# Editing a nanobody against a bacterial response regulator

The target is a bacterial response regulator: MSSNKGVVFVVDDDPGMLRSIGRILRQFGYGSLLFPTASAFENHADFDDVICVLLDINLGDGSGIEVRRRLKLAGNNVPVIYMTGNDSPLIRETALQSGCLAYLVKPFSAKLLIEPIERRSSTQTGYPP

The starting nanobody, numbered sequentially rather than by an antibody scheme: QVQLQESGGGLVQPGGSLRLSCAASGLDVGNVIGSWYRQAPGKERELVATTSARSGTSQYADSVKGRFTISRDNAKNTVSLQMNSLKPEDTAVYYCNLGDFLENAILFYWGQGTQVTVSS

The predicted pose of the binder on its target:
Amino acid sequence: MSSNKGVVFVVDDDPGMLRSIGRILRQFGYGSLLFPTASAFENHADFDDVICVLLDINLGDGSGIEVRRRLKLAGNNVPVIYMTGNDSPLIRETALQSGCLAYLVKPFSAKLLIEPIERRSSTQTGYPP
Amino acid sequence: QVQLQESGGGLVQPGGSLRLSCAASGLDVGNVIGSWYRQAPGKERELVATTSARSGTSQYADSVKGRFTISRDNAKNTVSLQMNSLKPEDTAVYYCNLGDFLENAILFYWGQGTQVTVSS
């Protein structure tokens, strides 16, 4: 399978979710790296050709919002799409502080996942740093 | 296809005013979270103002309260930021950000940015 559209990183502690999202991404021509924990993701150094990070807010070893904050502090401005199984106004507002490409409430359709990814991958002008 | 067109930036003296505008096509500003972010050179992007169509409320960063006002105009399909009593520290690129409420998602759209420079 060709992945010439770029790579999406996926961070979620649910193995079924990781596999399902990986399959959807592959179906639409994207590569992926799948991370079951915040620490596995944060230890990864290579962000070449990464379109965005799909980041679960509730991870077994931490919060996706705090993971994003640590990325920014380290100078990594990769765009983020958040996922959550537990939407609330407070979680939404906290996620908005740093901005994101999308905020997805599980369960969400493949269309809702792919649209922000395709929008990002098809433009040369970027998500603000 | 959603498109955002920002306007209203420019050069202004301290104490002056500017009005930023974000015109949208392909989505309805009557159903969005509308926000303005700004980023000065060498600094992190910060949320300046936000307004939600669902809650009807607006929130502001402490550094701009009382000076900036976010508003929406459903007839023109725009979200605007009125900036009064501008200070040199308000100098930044300002980005419009519209979050479109969908059934199980909010999809965010970003403008290209407009420069605001406050200098004597």

Every structure and binding outcome here is predicted by computation, and none is measured.

## 1. F108→Q

Binder F108, in CDR3, rests its ring against target L96, C100, L101 and A102, while its backbone hydrogen-bonds to target L101 and R119. In silico, the F108→Q variant's affinity declines relative to the starting design, our first reference.

The glutamine keeps the backbone bonds and adds a hydrogen bond to the target's C100 backbone, but loses the packing against L101 and A102. A polar amide is probably a poor trade for a ring on this hydrophobic patch. The edit is dropped.

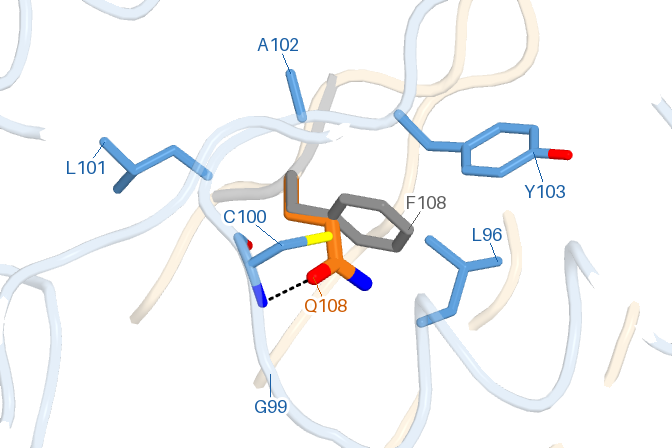
F108→Q beside target L96 and G99 through Y103, with the old side chain gray, the new one orange and target residues blue. Only one of the repeated predictions is pictured each time, with dashes for its possible hydrogen bonds; the text follows the consensus of the predictions, so the two can differ.

## 2. F108→P

This round puts proline in place of the same phenylalanine, which meets target L101 through both ring and backbone. The predicted binding verdict for F108→P is much worse than the reference.

The proline touches only target L96 and C100, the backbone bonds disappear, and the nanobody shifts position. Proline has no backbone NH to donate, so the larger penalty plausibly comes from losing main-chain pairing as well as the ring. F108 stays.

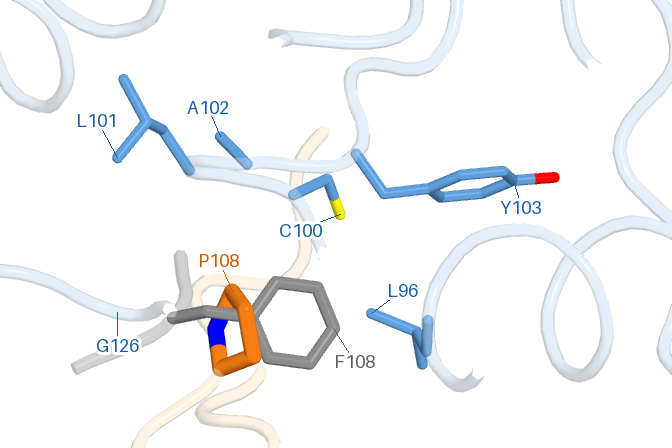
F108→P with target L96, C100 through Y103, and G126.

## 3. D100→L

Binder D100 lies in CDR3 and has no stable contact with the target. The D100→L form is predicted to perform better than the reference.

The leucine makes no stable contact either, and binder I33 and A105 lose touch with target L96 and L104, respectively. The contacts therefore don't explain the gain, though removing the charge might help the loop settle into its bound shape. D100→L is carried forward as the new reference.

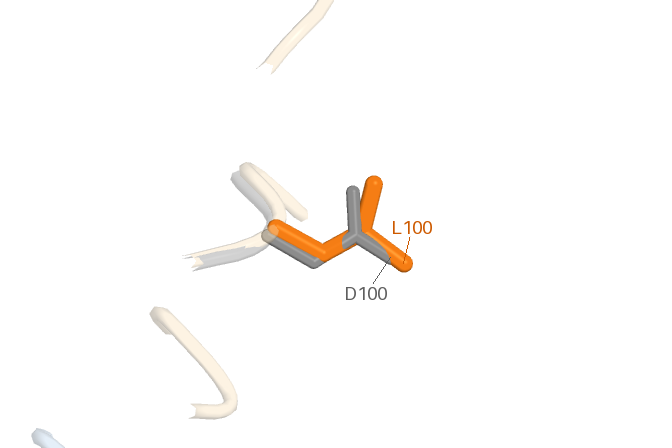
D100→L, with no target residue near enough to draw.

## 4. I106→V

Binder I106, in CDR3, lies against target R92 and Y103 and pairs with the Y103 backbone. Valine shortens it by one carbon. In silico, the I106→V variant's affinity falls far below the reference.

Valine retains the contacts with target Y103 but no longer reaches R92. Nearby, binder N104 loses its bond to target P107 and binder L107 leaves target P116, although a few contacts form elsewhere. The shorter side chain may change how the whole loop sits. I106 is kept.

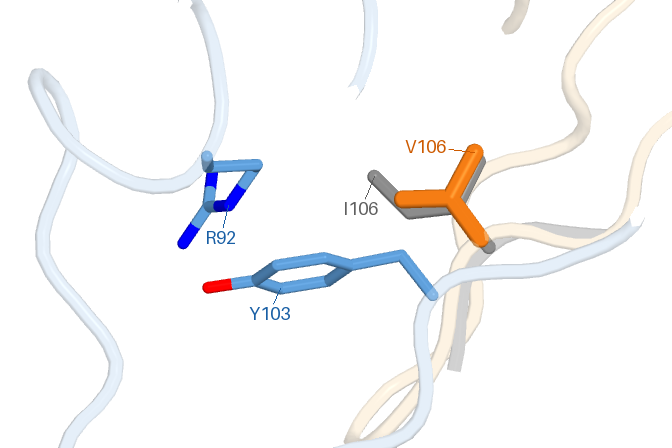
I106→V next to target R92 and Y103.

## 5. I106→P, L107→I and Y109→L

Three CDR3 residues change together. In the reference, I106 touches target R92 and Y103, L107 touches target P116, and Y109 lies along target R119. The computed verdict for this trio is sharply worsened binding.

No reliable bound arrangement emerges, so there are no new contacts to read. Proline could disrupt the backbone pairing with target Y103, but this round cannot separate the edits. All are discarded.

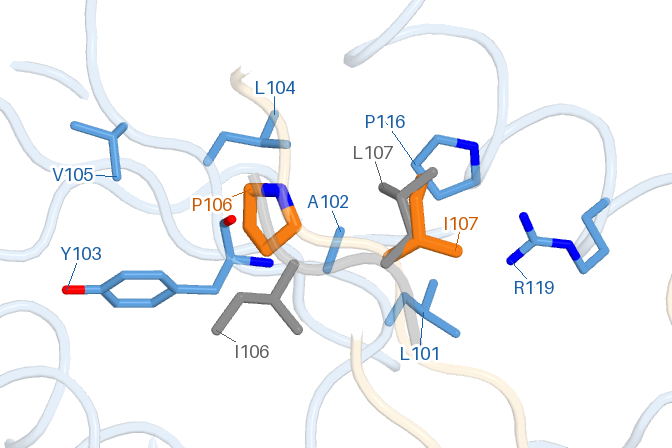
I106→P and L107→I, laid onto the reference's pose, with target L101 through V105, P116 and R119.

## 6. A105→G, I106→T and F108→R

Binder A105, also in CDR3, touches target L112, while I106 meets target R92 and Y103 and F108 covers the patch around target L96. The form with glycine, threonine and arginine at these positions is predicted to perform far worse than the reference.

The nanobody cannot be placed with confidence. Making two hydrophobic contact residues polar or charged is a plausible cause, though no single edit can be blamed. The reference stands.

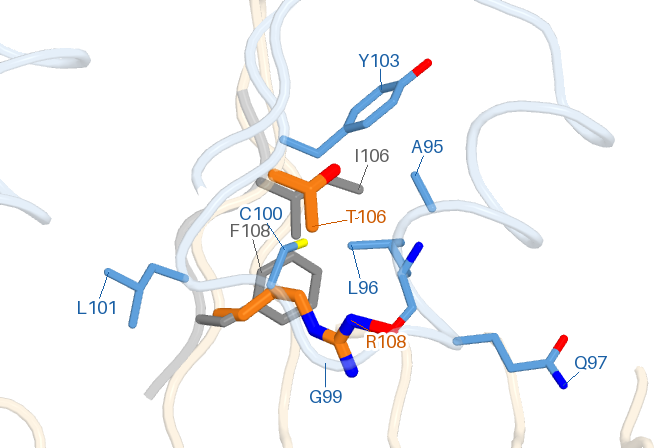
F108→R and I106→T with target A95 through Q97, G99 through L101, and Y103.

## 7. D28→S

Binder D28 sits in CDR1 and makes no lasting contact with the target. In silico, the D28→S variant's affinity is on par with the reference.

Serine doesn't engage the target either, which suggests that this charge matters little to the interface. The edit is not carried forward.

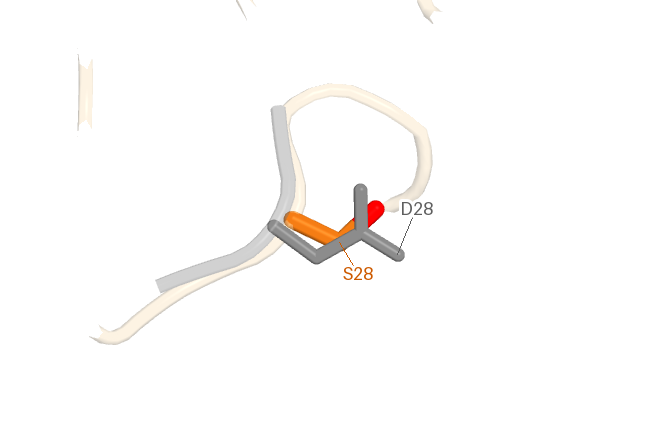
D28→S, with no target residue within drawing range.

## 8. N104→W

Binder N104, in CDR3, pairs backbone to backbone with target V105 and hydrogen-bonds to the backbone of target P107. For N104→W, the predicted verdict is worsened binding.

Tryptophan preserves the pairing and lies against target V105, K106 and P107, but gives up the hydrogen bond to P107. The added surface apparently doesn't make up for replacing a small polar residue beside the target's backbone. N104 remains.

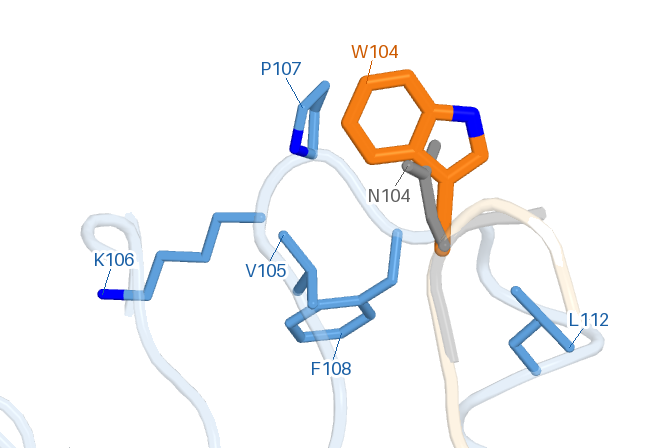
N104→W with target V105 through F108 and L112.

## 9. N104→T, I106→T and L107→I

In the reference, binder N104 bonds to target V105 and P107, I106 leans on target R92 and Y103, and L107 meets target P116. This triple-edit form is predicted to perform far worse against the target.

Both threonines keep their backbone pairing, but the P107 bond and the packing against R92 and Y103 vanish. Binder I107 only grazes target L101, A102, L104, L112 and R119. The edits aren't separable, but together they suggest that backbone pairing needs support from well-fitted side chains. None is retained.

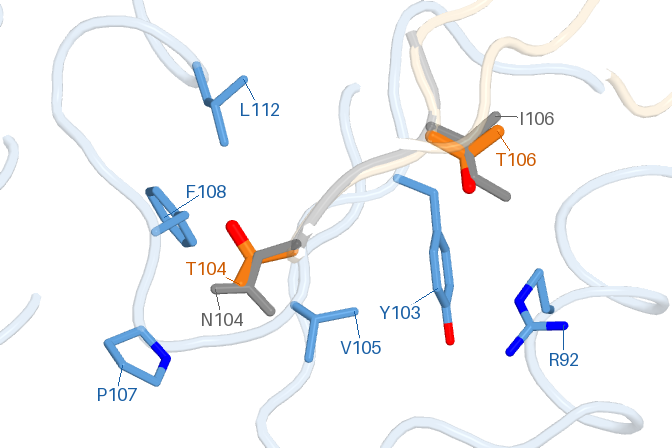
N104→T and I106→T with target R92, Y103, V105, P107, F108 and L112.

## 10. Y109→K

Binder Y109 rests against target R119, and this edit swaps its ring for a positively charged chain. In silico, the Y109→K variant's affinity declines relative to the reference.

The lysine sits near the equally positive arginine, and binder F108 loses its backbone bond to that residue. Charge repulsion and lost ring packing are the likely costs. The tyrosine stays.

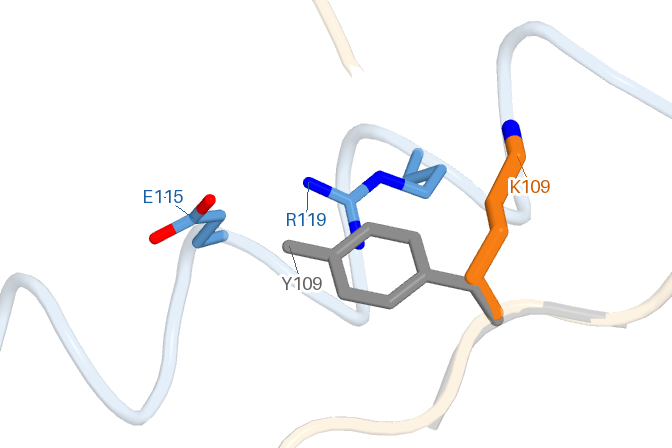
Y109→K beside target E115 and R119.

## 11. N104→Y, A105→M and L107→K

These edits replace the binder residues that bond to target V105 and P107 (N104), touch target L112 (A105) and touch target P116 (L107). The modelled binding verdict for the set is far worse than the reference.

The prediction finds no convincing complex. Extra bulk at binder positions 104 and 105 could crowd the loop, and lysine brings charge to a largely nonpolar spot, but either explanation is conjecture. The set is dropped.

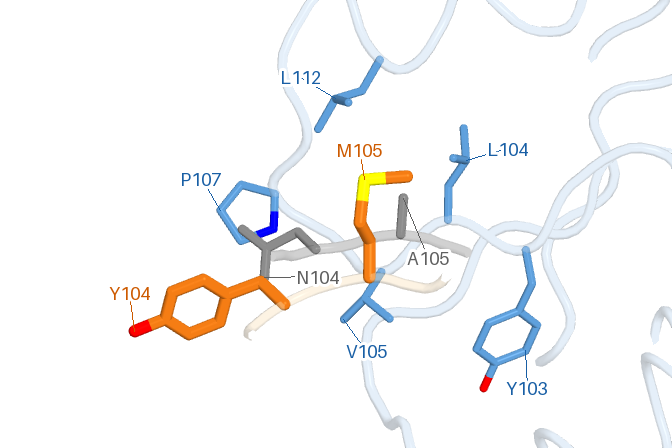
N104→Y and A105→M with target Y103 through V105, P107 and L112.

## 12. N104→M, A105→Y and I106→W

Here three consecutive binder residues grow larger, along the stretch that contacts target R92, Y103, V105, P107 and L112. The resulting form is predicted to perform much worse than the reference.

Its position on the target is uncertain. A segment that pairs so closely with the target's backbone may lack room for this much combined bulk. The reference is unchanged.

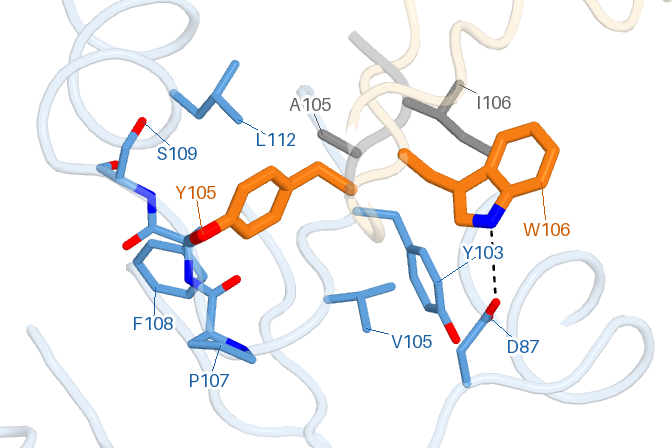
A105→Y and I106→W with target residues including D87, Y103, V105 and L112.

## 13. I106→Q, L107→N and Y109→V

Binder I106 and L107, which touch target R92, Y103 and P116, become amides, and Y109, beside target R119, becomes valine. In silico, this variant's affinity drops steeply relative to the reference.

There is no dependable binding geometry to inspect. Losing so much nonpolar surface at once probably undermines the CDR3 interface, with each edit's share unknown. None goes forward.

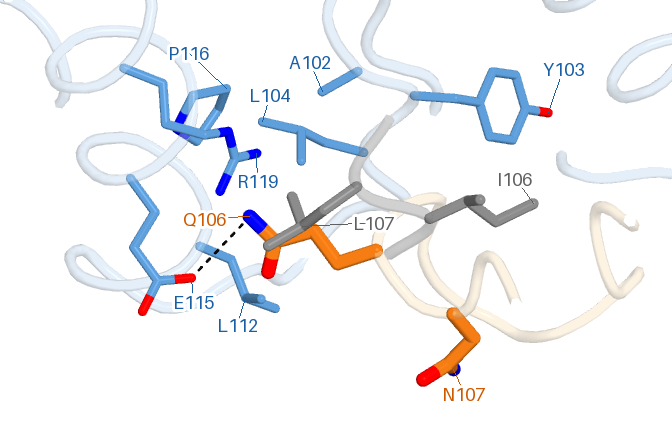
I106→Q and L107→N with target A102 through L104, L112, E115, P116 and R119.

## 14. I106→F

Binder I106 changes alone, offering target R92 and Y103 an aromatic ring instead of a branched chain. The predicted verdict for I106→F is greatly worsened binding.

The model cannot settle on a placement. Given the valine result, hydrophobicity alone seems insufficient here, and isoleucine's particular size and shape probably matter. The edit is rejected.

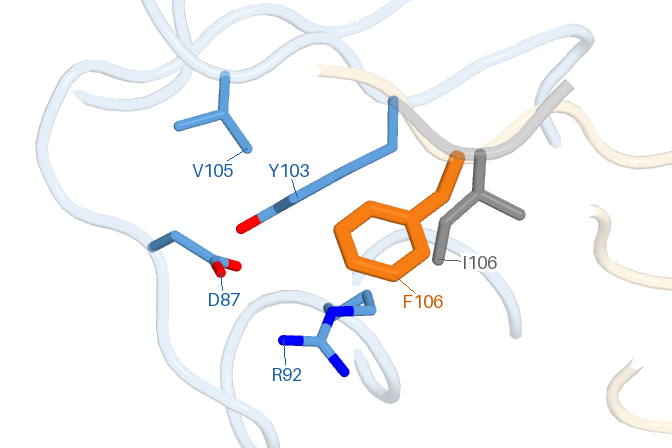
I106→F with target D87, R92, Y103 and V105.

## 15. Y109→F

This edit removes the hydroxyl from binder Y109, which lies against target R119. The Y109→F form is predicted to perform on a par with the reference.

Phenylalanine keeps that contact, and framework L47 picks up one with target Q97. Taken with the lysine result, this suggests that the ring matters more than the hydroxyl. The reference keeps tyrosine.

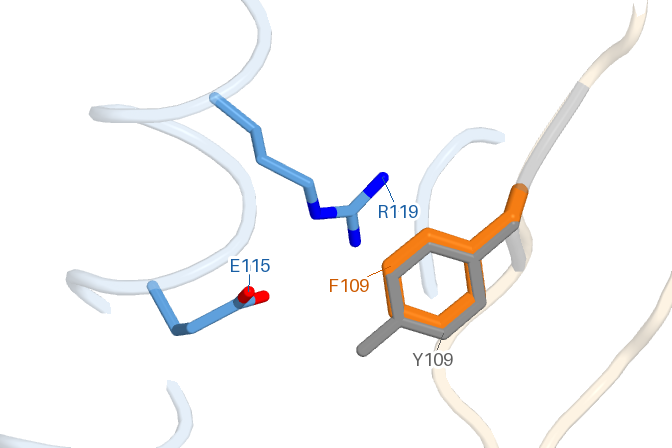
Y109→F beside target E115 and R119.

## 16. I106→E

Glutamate brings a negative charge to binder position 106, where isoleucine touches target R92 and Y103. In silico, the I106→E variant's affinity is far lower than the reference's.

One might expect a salt bridge to target R92, but no trustworthy complex emerges to support it. A flexible, charged side chain probably cannot seat the loop as isoleucine does. The edit is dropped.

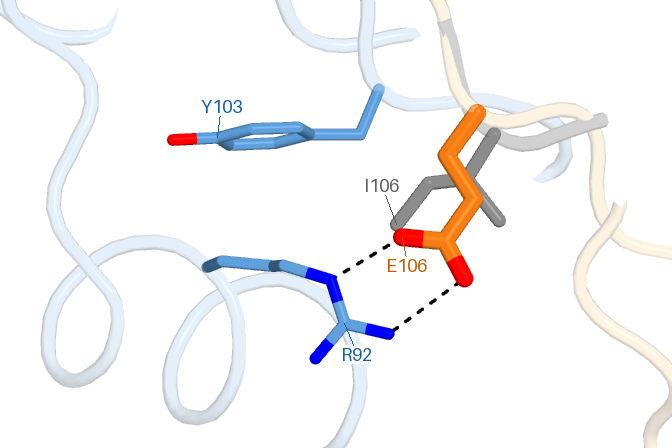
I106→E next to target R92 and Y103.

## 17. S58→A, F101→P and A105→G

Binder S58 in CDR2 and F101 in CDR3 have no stable target contacts, while A105 touches target L112. The predicted binding verdict for S58→A, F101→P and A105→G together is an improvement on the reference.

Binder A58 and P101 still make no stable contact, and G105 only brushes target Y103, L104, V105 and L112. Binder N104 gains contact with target F108, and binder L107 with target L112. Meanwhile, binder I106 loses its packing against target Y103, and binder F108 its backbone bond to target R119.

Proline may restrain the loop while glycine lets it adjust locally, but no edit can be credited alone. A105→G also appeared in round 6, which suggests that the other edits mattered to that loss. All three edits are kept.

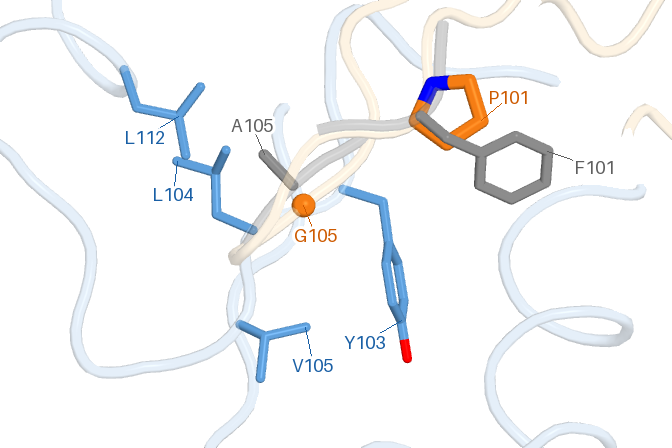
A105→G and F101→P with target Y103, L104, V105 and L112.

## The final design and what the target wants

The best design overall carries S58→A, D100→L, F101→P and A105→G. It is predicted to bind far better than the start, with a confidently modelled interface.

Its sequence is: QVQLQESGGGLVQPGGSLRLSCAASGLDVGNVIGSWYRQAPGKERELVATTSARSGTAQYADSVKGRFTISRDNAKNTVSLQMNSLKPEDTAVYYCNLGLPLENGILFYWGQGTQVTVSS

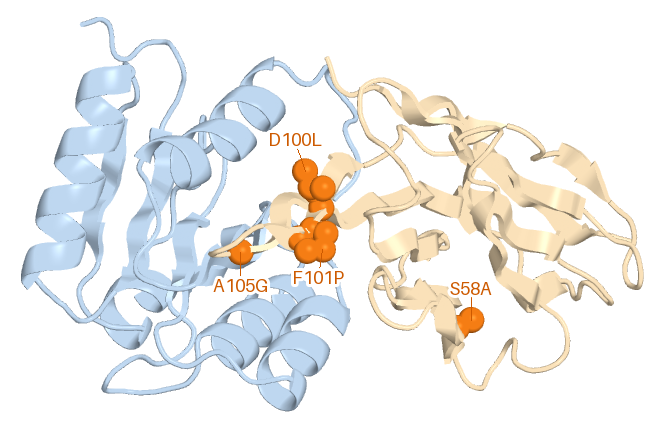
The final complex, with the target pale blue, the binder pale orange and the side chains that differ from the start as orange spheres.

The predictions favor a CDR3 whose backbone pairs with a target strand, joining binder N104, I106 and F108 to target V105, Y103 and the adjoining L101. Framework Y37, R45, Y95 and W110 add contacts around target L96 to C100 and the C-terminal tail, though no round tests them.

Among the binder side chains tried, the predictions prefer a small polar asparagine at 104, isoleucine at 106, phenylalanine at 108 for the hydrophobic patch, and an aromatic ring at 109 against target R119. The isoleucine preference is strong but not fully explained, since only its backbone bond persists in the final complex. Leucine at 107 fits against target L112, E115 and P116, although it is only ever edited in combination.

The predictions argue against proline or glutamine at binder 108, positive charge near target R119, added bulk across binder 104 to 106, and even conservative swaps at 106. Both predicted gains come from editing residues with little or no target contact while leaving the main contact residues in place.